The target was the N-terminal domain-containing PadR transcription regulator from an unclassified Bacillota bacterium, possibly just one domain of it. Its site was largely helical, formed by a stretch near the start of the chain and another much further along, with their adjoining loops.

Target sequence: MDERHLLLLGLLMAQRQHGYSINEFIERNLGRVSGMKRATAYALLEKLERDGLVSMETVETVGNYPPRKVYAITEAGRETFFALMQQLLVDPEPSPSVGEIALMFVDWLERDRVTDLLQERAQRLRALADQLRAMPAHKDAPGVNLAVERKIALLHAEEAWLRQLIARLGSQPQKVECDDD

Starting minibinder, 69 residues: SDDDDDEKLEKIYKLFDKVDDIPDDDDEENKKKKMELLQEAWNIAGELSPSAKIIALIIIAVYALPIVQ

Modelled complex:
Amino acid sequence: MDERHLLLLGLLMAQRQHGYSINEFIERNLGRVSGMKRATAYALLEKLERDGLVSMETVETVGNYPPRKVYAITEAGRETFFALMQQLLVDPEPSPSVGEIALMFVDWLERDRVTDLLQERAQRLRALADQLRAMPAHKDAPGVNLAVERKIALLHAEEAWLRQLIARLGSQPQKVECDDD
Amino acid sequence: SDDDDDEKLEKIYKLFDKVDDIPDDDDEENKKKKMELLQEAWNIAGELSPSAKIIALIIIAVYALPIVQ
């Protein structure tokens, strides 16, 4: 189980805790919640139901509208939500990031090209951090505020690292293409 | 009220639809447009009742945070 399961369980926890039914909102945004296509998001919910973590009820509608599905977290789902949240808060990321994988192959590019690409990345990181900073904190959602704050801090940290790297590359002699073996 | 929340949620849904209509590519102007739409949704979500607000803010953050990866 991963962050996608935590997100789905967490949304159903919020629905349960606050007593406000948002099943239609969750269903309309299910692909957005899973980071995948809507069909795959339903497969995640079906797995959670098979595992007893979520209950699903088909509720008849008035008139000719199709029946709607209502999801609710079970007590086993609640226990799993807390266990998974605590695990993901403690455990560092187990895999390299997409950016780290790209960096592994930069030796295949000319240094000037690498410098240009890293300068553009630094500019994009700053612009994105500025856009996130323009989203005001909401006192009713301190956990969401922390997630956004963390992202801004990580963008600034990578920007700072990139500036130091670009300066280091600019102060070093470019390797001469060597055919004189 | 719930009626006020429903109207605001519908505005947020429409903003999400506009974000989905923008190409998912590396164009910085497209990323900027997406973030501007999500900032608008974020501001509307701040006016929701507490239960709807936290859920809407979570979904908007899930939209916005990958753009900056």

All structures here were generated by modelling, and the effects on binding were predicted from them, not measured. Throughout, changed residues are the binder's, and the partners they touch are the target's.

## Step 1: K11E/F16Y/W42S

Binder Lys11 had no steady partner, Phe16 lay against target Asn29 and Arg32, and Trp42 covered Met135, Pro136, His138 and Val144. As modelled, the changes left binding about the same, so the starting design stayed. Tyr16 added Phe25, while Ser42 kept only Pro136 and hydrogen bonding to His138. The large indole seemed dispensable, unless the other changes compensated.

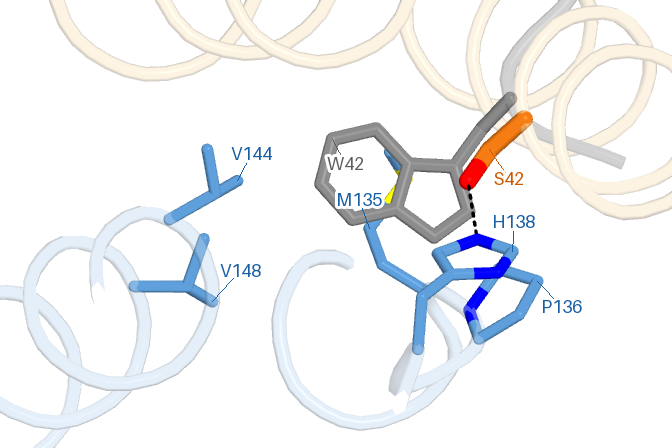
W42S, with the old side chain gray, the new one orange, and target Met135, Pro136, His138, Val144 and Val148 blue. The close-ups each come from a single predicted structure, whose polar contacts are dashed; the text goes by what most predictions agree on, which may be fewer bonds.

## Step 2: D5F/Y13W/W42S/S51L

Binder Asp5 grazed target Tyr20, Tyr13 met Phe25 and Arg28, Trp42 covered the His138 loop, and Ser51 touched His18 and Tyr20. On this prediction, the variant bound far more weakly. Phe5 grazed Ser21, Trp13 kept both partners, and Leu51 held His18 but lost Tyr20. Since W42S had been tolerated before, the added bulk elsewhere was the likelier cause.

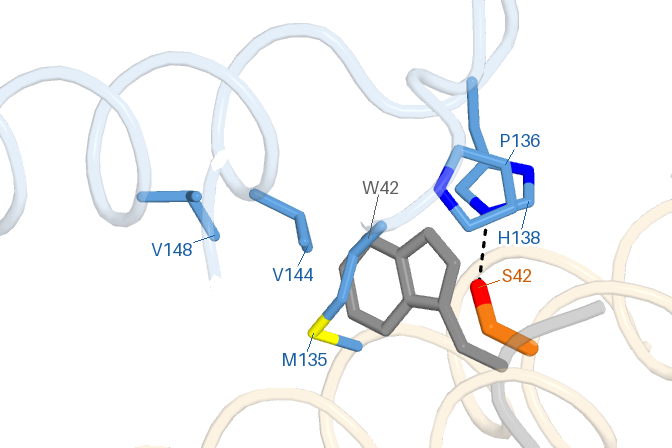
W42S beside target Met135, Pro136 and His138.

## Step 3: E36T/W42L/I55L/A56V

Binder Glu36 brushed target Gln131, Trp42 hydrogen-bonded to Pro136 and His138, Ile55 met Ala14 and Ile22, and Ala56 had no steady partner. The predicted outcome was a decline in binding. Leu55 shifted toward Leu11 and Phe25, and Val56 also reached Phe25. Leu42 made neither hydrogen bond, a plausible cost, though crowding at Phe25 was also possible.

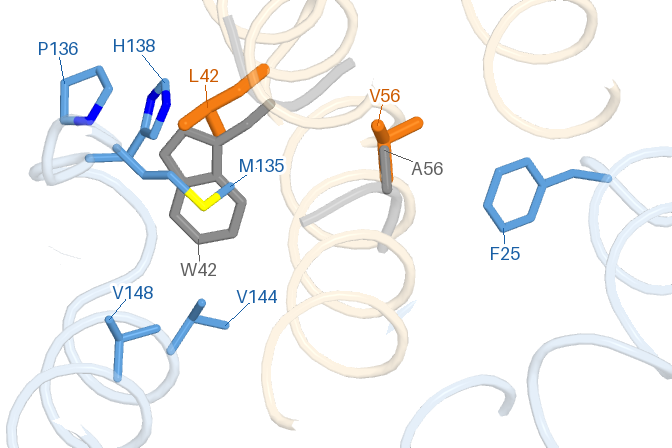
W42L/A56V with target Phe25, Met135, Pro136 and His138.

## Step 4: E28M/Q39R/W42S

Along the binder's second helix, Glu28 formed a salt bridge with target Arg124, Gln39 lay on Ala134 and Met135, and Trp42 covered the His138 loop. Computed affinity improved, and this became the running best. Met28 rested on Arg124 and Leu128, Arg39 hydrogen-bonded to Gln131, and Ser42 kept a bond to His138. The long new side chains may have fitted the target helix better, though neither was tested alone.

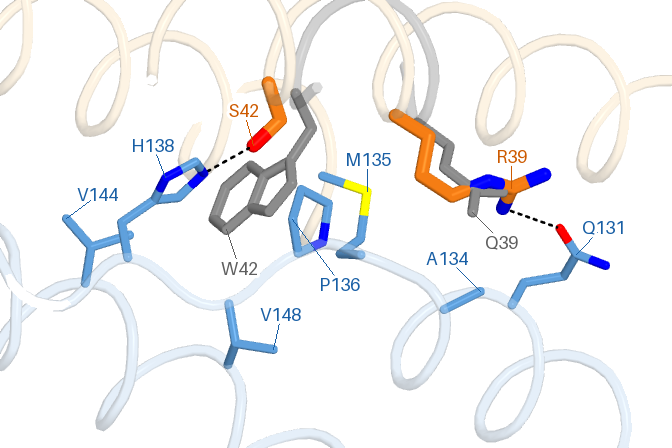
Q39R/W42S with target Gln131, Ala134, Met135 and His138.

## Step 5: D26E/I58L/V68K

Binder Asp26 skimmed target Arg124, Ile58 touched Leu11, and Val68 sat among Leu128, Leu132 and Lys151. The variant was predicted to lower affinity and was dropped. Glu26 bonded to Arg124 through its own backbone and Leu58 kept Leu11, but Lys68 left the leucines and only grazed Glu3. A greasy patch beside a lysine probably made a poor home for another positive charge.

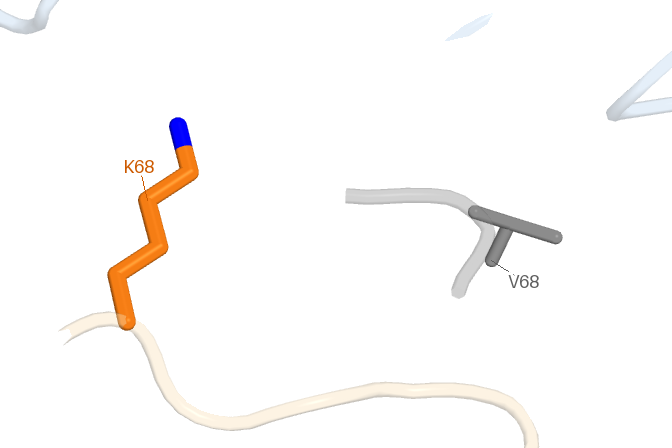
V68K, with the old binder laid onto the new pose and no target residue near enough to draw.

## Step 6: Y13N/S51E/I54L/V68A

In the running best, Tyr13 touched target Arg28, Ser51 had no steady partner, Ile54 met Ala141, and Val68 occupied the leucine patch. The variant was predicted to bind tighter and was carried forward. Asn13 hydrogen-bonded to Asn29, and Glu51 to the backbone of Arg16 and Gln17. Leu54 met Ala14, and Ala68 kept both leucines. New polar bonds with the hydrophobic patch still covered could explain the gain.

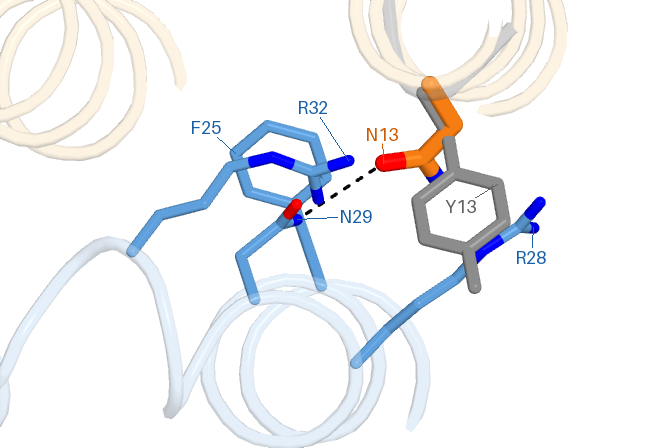
Y13N among target Phe25, Arg28, Asn29 and Arg32.

## Step 7: M35F/Y63L/P66K

Binder Met35 lay across target Gln131, Leu132 and Met135, Tyr63 hydrogen-bonded to Arg32, and Pro66 had no steady partner. In the model the changes enhanced binding, giving a new running best. Phe35 kept Gln131 and Leu132, Leu63 leaned on Arg32 and Val33, and Lys66 bonded to the backbone of those two. Lysine can donate hydrogen bonds to carbonyls at a helix end, as proline cannot, but the gain belonged to the set.

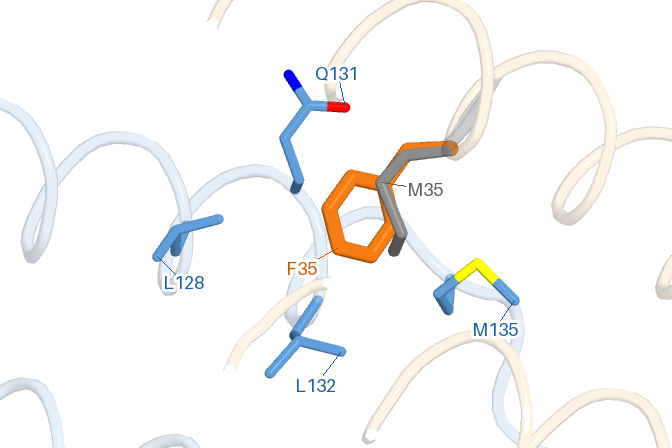
M35F against target Leu128, Gln131, Leu132 and Met135.

## Step 8: F35M/E51S/Q69S

Binder Phe35 covered target Gln131 and Leu132, Glu51 held the Arg16 loop, and Gln69 brushed Lys151. On this prediction, binding was little different, and the running best stood. Met35 regained target Met135, Ser51 lost steady contact, and Ser69 hydrogen-bonded to Lys151. Gains may have offset losses, or these contacts counted for little.

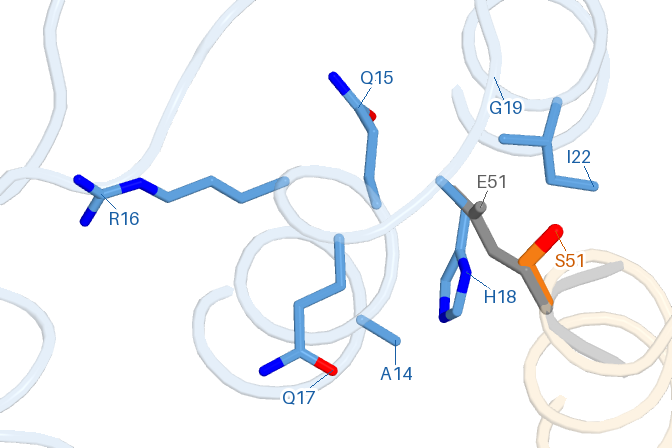
E51S beside target Gln15, Arg16, Gln17 and Ile22.

## Step 9: F35R/L38M/L57N

Binder Phe35 lay on target Gln131 and Leu132, Leu38 on Met135, and Leu57 on His138. The computed outcome was a steep decline in binding. Arg35 lost Leu132, Met38 scarcely reached Met135, and Asn57 stayed against His138, while binder Arg39 lost its bond to Gln131. Putting polar groups at two hydrophobic positions was the likely problem.

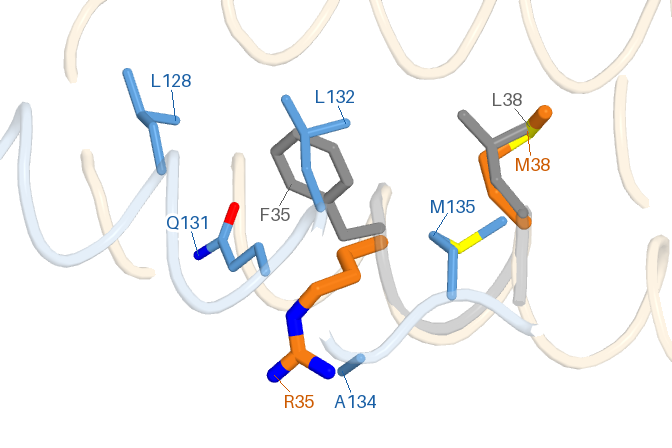
F35R/L38M with target Gln131, Leu132 and Met135.

## Step 10: E10D/M28V/A56S

Binder Glu10 paired with target Arg28, Met28 touched Arg124 and Leu128, and Ala56 met Phe25. Predicted affinity was roughly maintained, and the changes were not kept. Asp10 lost the salt bridge, and Val28 and Ser56 made only glancing contacts, suggesting that the original interactions carried little weight.

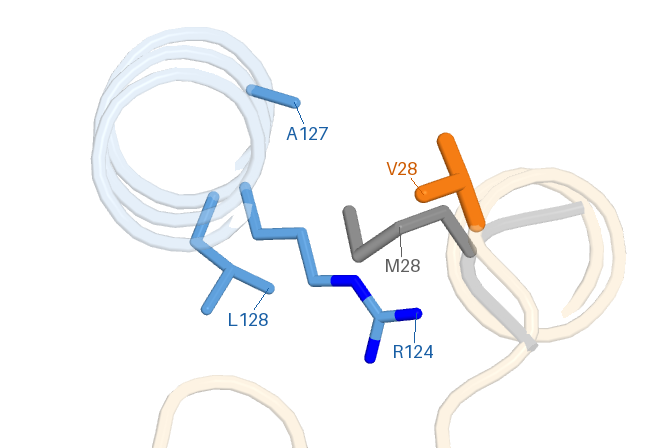
M28V near target Arg124, Ala127 and Leu128.

## Step 11: N13M/F16W/S42L

Binder Asn13 hydrogen-bonded to target Asn29 and Ser42 to His138, while Phe16 covered Phe25, Asn29 and Arg32. The variant came out as affinity-lowering in the prediction. Trp16 kept the same partners and Leu42 added Met135, but both hydrogen bonds vanished. Extra hydrophobic surface apparently did not replace them, echoing the leucine at 42 in step 3.

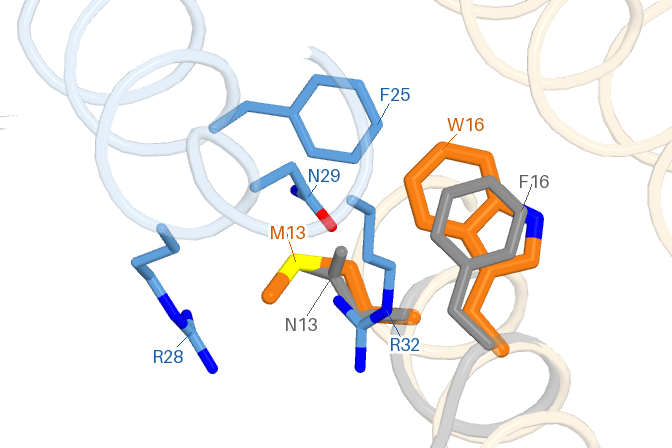
N13M/F16W with target Phe25, Arg28, Asn29 and Arg32.

## Step 12: F35L/L63M/A68V

Binder Phe35 touched target Gln131 and Leu132, Leu63 met Arg32 and Val33, and Ala68 sat on Leu128 and Leu132. Variant and running best were expected to bind about equally, so the latter stayed. Leu35 lost Leu132 and Met63 lost Val33, while Val68 added Lys151. These positions seemed to tolerate exchanges among nonpolar side chains.

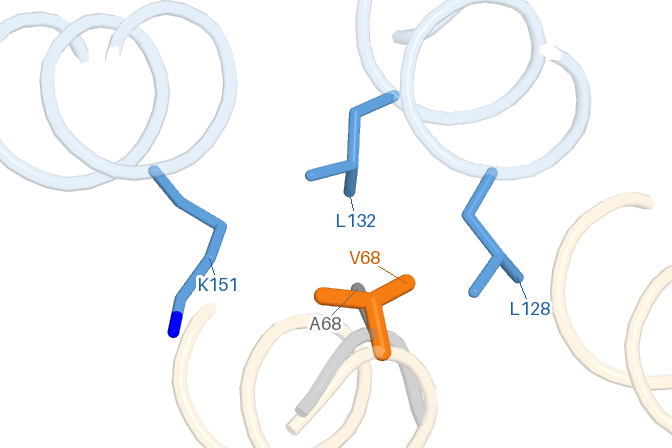
A68V against target Leu128, Leu132 and Lys151.

## Step 13: D17N/V62I/K66F

Binder Asp17 formed salt bridges with target Arg28 and Arg32, Val62 touched Leu7 and Val33, and Lys66 bonded to the backbone of Arg32 and Val33. Modelled binding appeared essentially unaffected, and nothing was adopted. Asn17 hydrogen-bonded to Arg32, Ile62 kept both partners, and Phe66 lay on Gly35. The lysine's bonds thus looked dispensable.

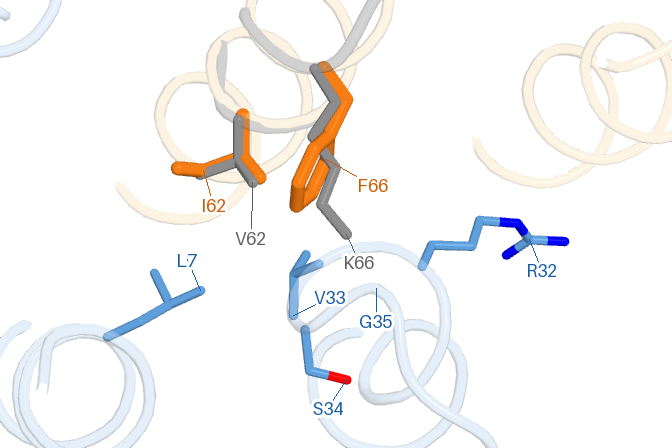
V62I/K66F with target Leu7, Arg32, Val33 and Gly35.

## Step 14: L9R/A52M/K66E

Binder Leu9 rested on target Phe25, Ala52 grazed Ile22, and Lys66 held the backbone at Arg32 and Val33. The prediction put binding at about the same level, leaving the running best in place. Arg9 kept Phe25, Met52 spread over Ser21, Ile22 and Phe25, and Glu66 bonded to the Ser34 backbone. Position 66 seemed able to find partners with either charge.

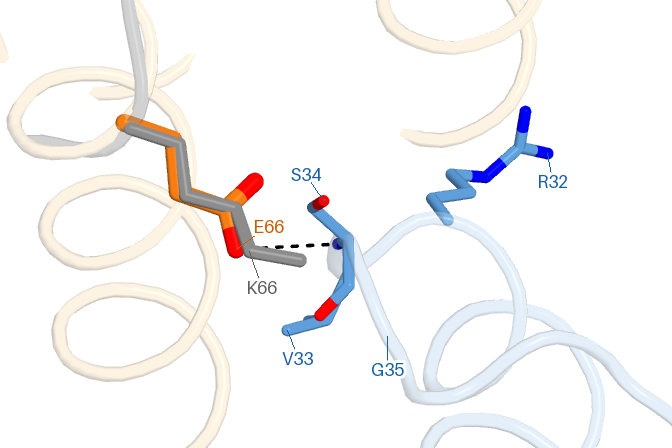
K66E beside target Arg32, Val33, Ser34 and Gly35.

## Step 15: F35M/L38F/L57R

Binder Phe35 met target Gln131 and Leu132, Leu38 touched Met135, and Leu57 lay against His138. The result was a predicted decline in binding. Phe38 hardly reached Met135, and Arg57 hydrogen-bonded to His138 while binder Ser42 lost its own bond there. Met35 had been tolerated in step 8, so suspicion fell on replacing the two leucines, as also happened in step 9.

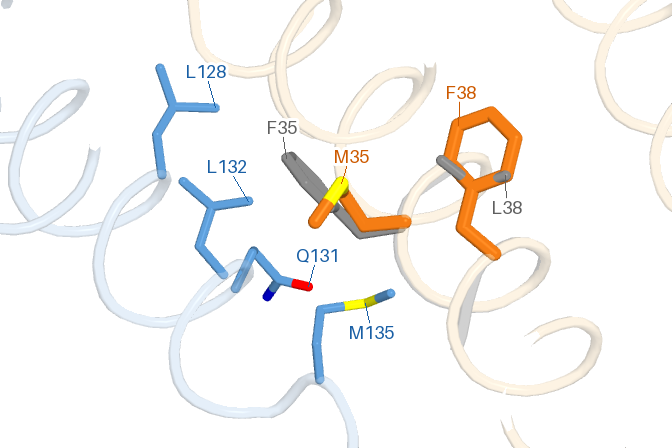
F35M/L38F with target Leu128, Gln131, Leu132 and Met135.

## Step 16: F16M/M28P/K31H

Binder Phe16 covered target Phe25, Asn29 and Arg32, Met28 touched Arg124 and Leu128, and Lys31 skimmed Leu128. Computed affinity held about level, and the variant was set aside. Met16 kept only Arg32, Pro28 had no steady partner, and His31 settled on Leu128. The contacts did not explain why these losses cost so little.

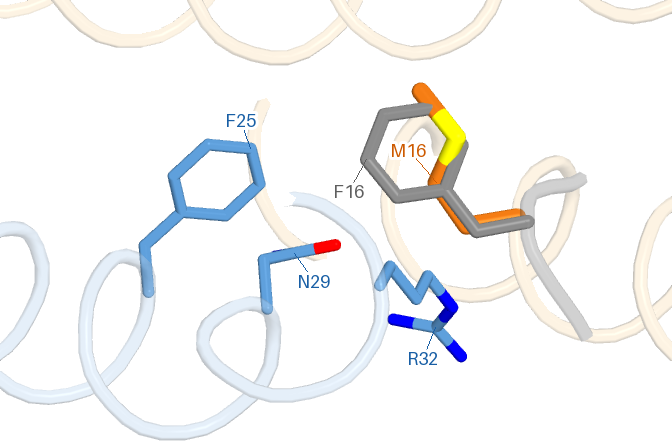
F16M against target Phe25, Asn29 and Arg32.

## Step 17: M28E/E51S/I58T

Binder Met28 lay on target Arg124 and Leu128, Glu51 bonded to the backbone of Arg16 and Gln17, and Ile58 touched Leu11. The variant was predicted to roughly preserve affinity and was not carried forward. Glu28 restored the Arg124 salt bridge, Ser51 bonded to the backbone of Ala14 and Arg16, and Thr58 kept Leu11. Each replacement probably offered a comparable interaction.

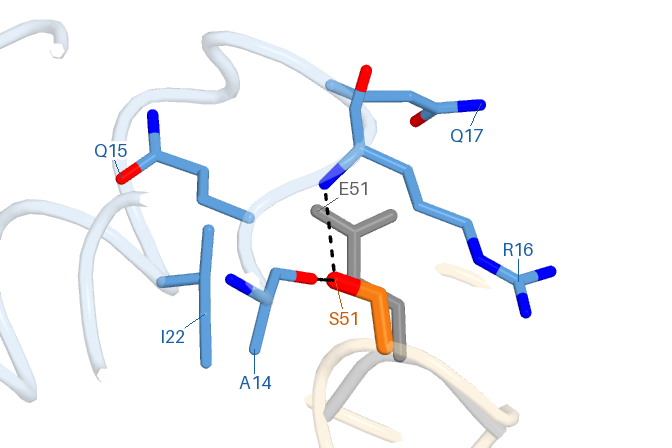
E51S with target Ala14, Gln15, Arg16 and Gln17.

## Step 18: R39F/S42Q/I60V

Binder Arg39 hydrogen-bonded to target Gln131 and Ser42 to His138, while Ile60 brushed Met135. Against the running best, the variant was expected to bind more weakly. Phe39 lay on Met135 and Pro136, Gln42 bonded to the Pro136 backbone, and Val60 still only grazed Met135. Losing the bonds to Gln131 and His138 was the likeliest cost.

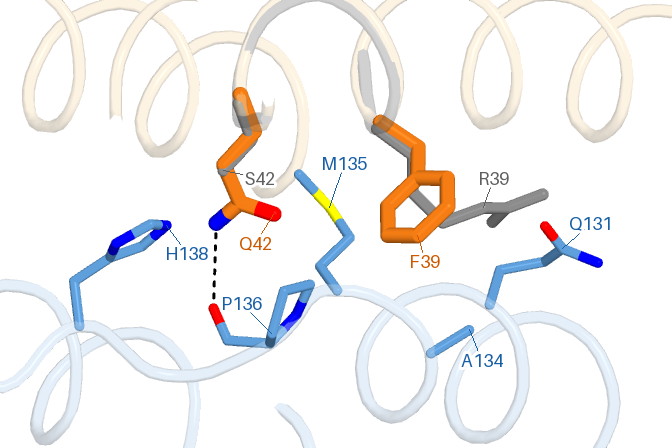
R39F/S42Q with target Gln131, Met135, Pro136 and His138.

## The overall best and its lessons

The design from step 7 was the overall best, combining E28M/Q39R/W42S, Y13N/S51E/I54L/V68A and M35F/Y63L/P66K. It was predicted to bind far better than the start, with a confidently modelled interface.

Final sequence: SDDDDDEKLEKINKLFDKVDDIPDDDDMENKKKKFELLREASNIAGELSPEAKLIALIIIAVLALKIAQ

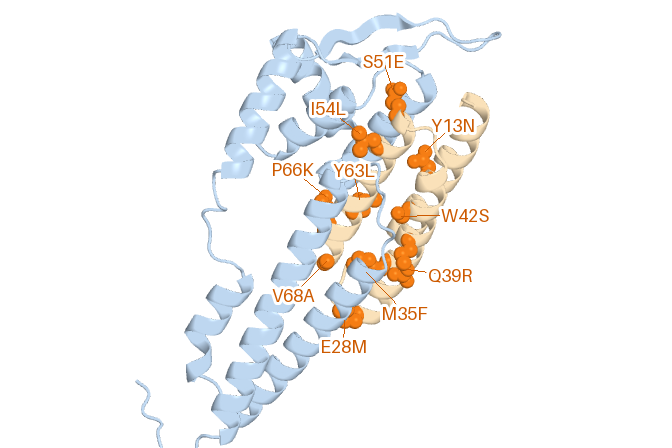
The final complex, with the target pale blue, the binder pale orange, and side chains differing from the start as orange spheres.

The predictions favored hydrophobic packing edged with well-placed hydrogen bonds, although changes always came in groups, so preferences at single positions remained inferences. The binder's third helix laid Ile55, Ile58, Ile59 and Val62 over target Leu7, Leu11, Phe25 and Val33. Its first helix set Phe16 and acidic side chains against the face bearing target Arg28 and Arg32.

The favored designs had nonpolar residues at binder positions 35 and 68, around target Leu132, and leucines at 38 and 57, beside target Met135 and His138. The polar residues most worth keeping appeared to be binder Asn13, Arg39 and Ser42, bonded to target Asn29, Gln131 and His138 respectively. Binder positions 28 and 66 accepted very different side chains, and 51 took serine or glutamate.

The predictions disfavored sets that put a positive charge at binder position 35 or 68, made 57 polar, or placed bulky hydrophobic residues at 5, 13 and 51. Every variant in which binder residue 42 lost its hydrogen bond to target His138 was also predicted to bind more weakly.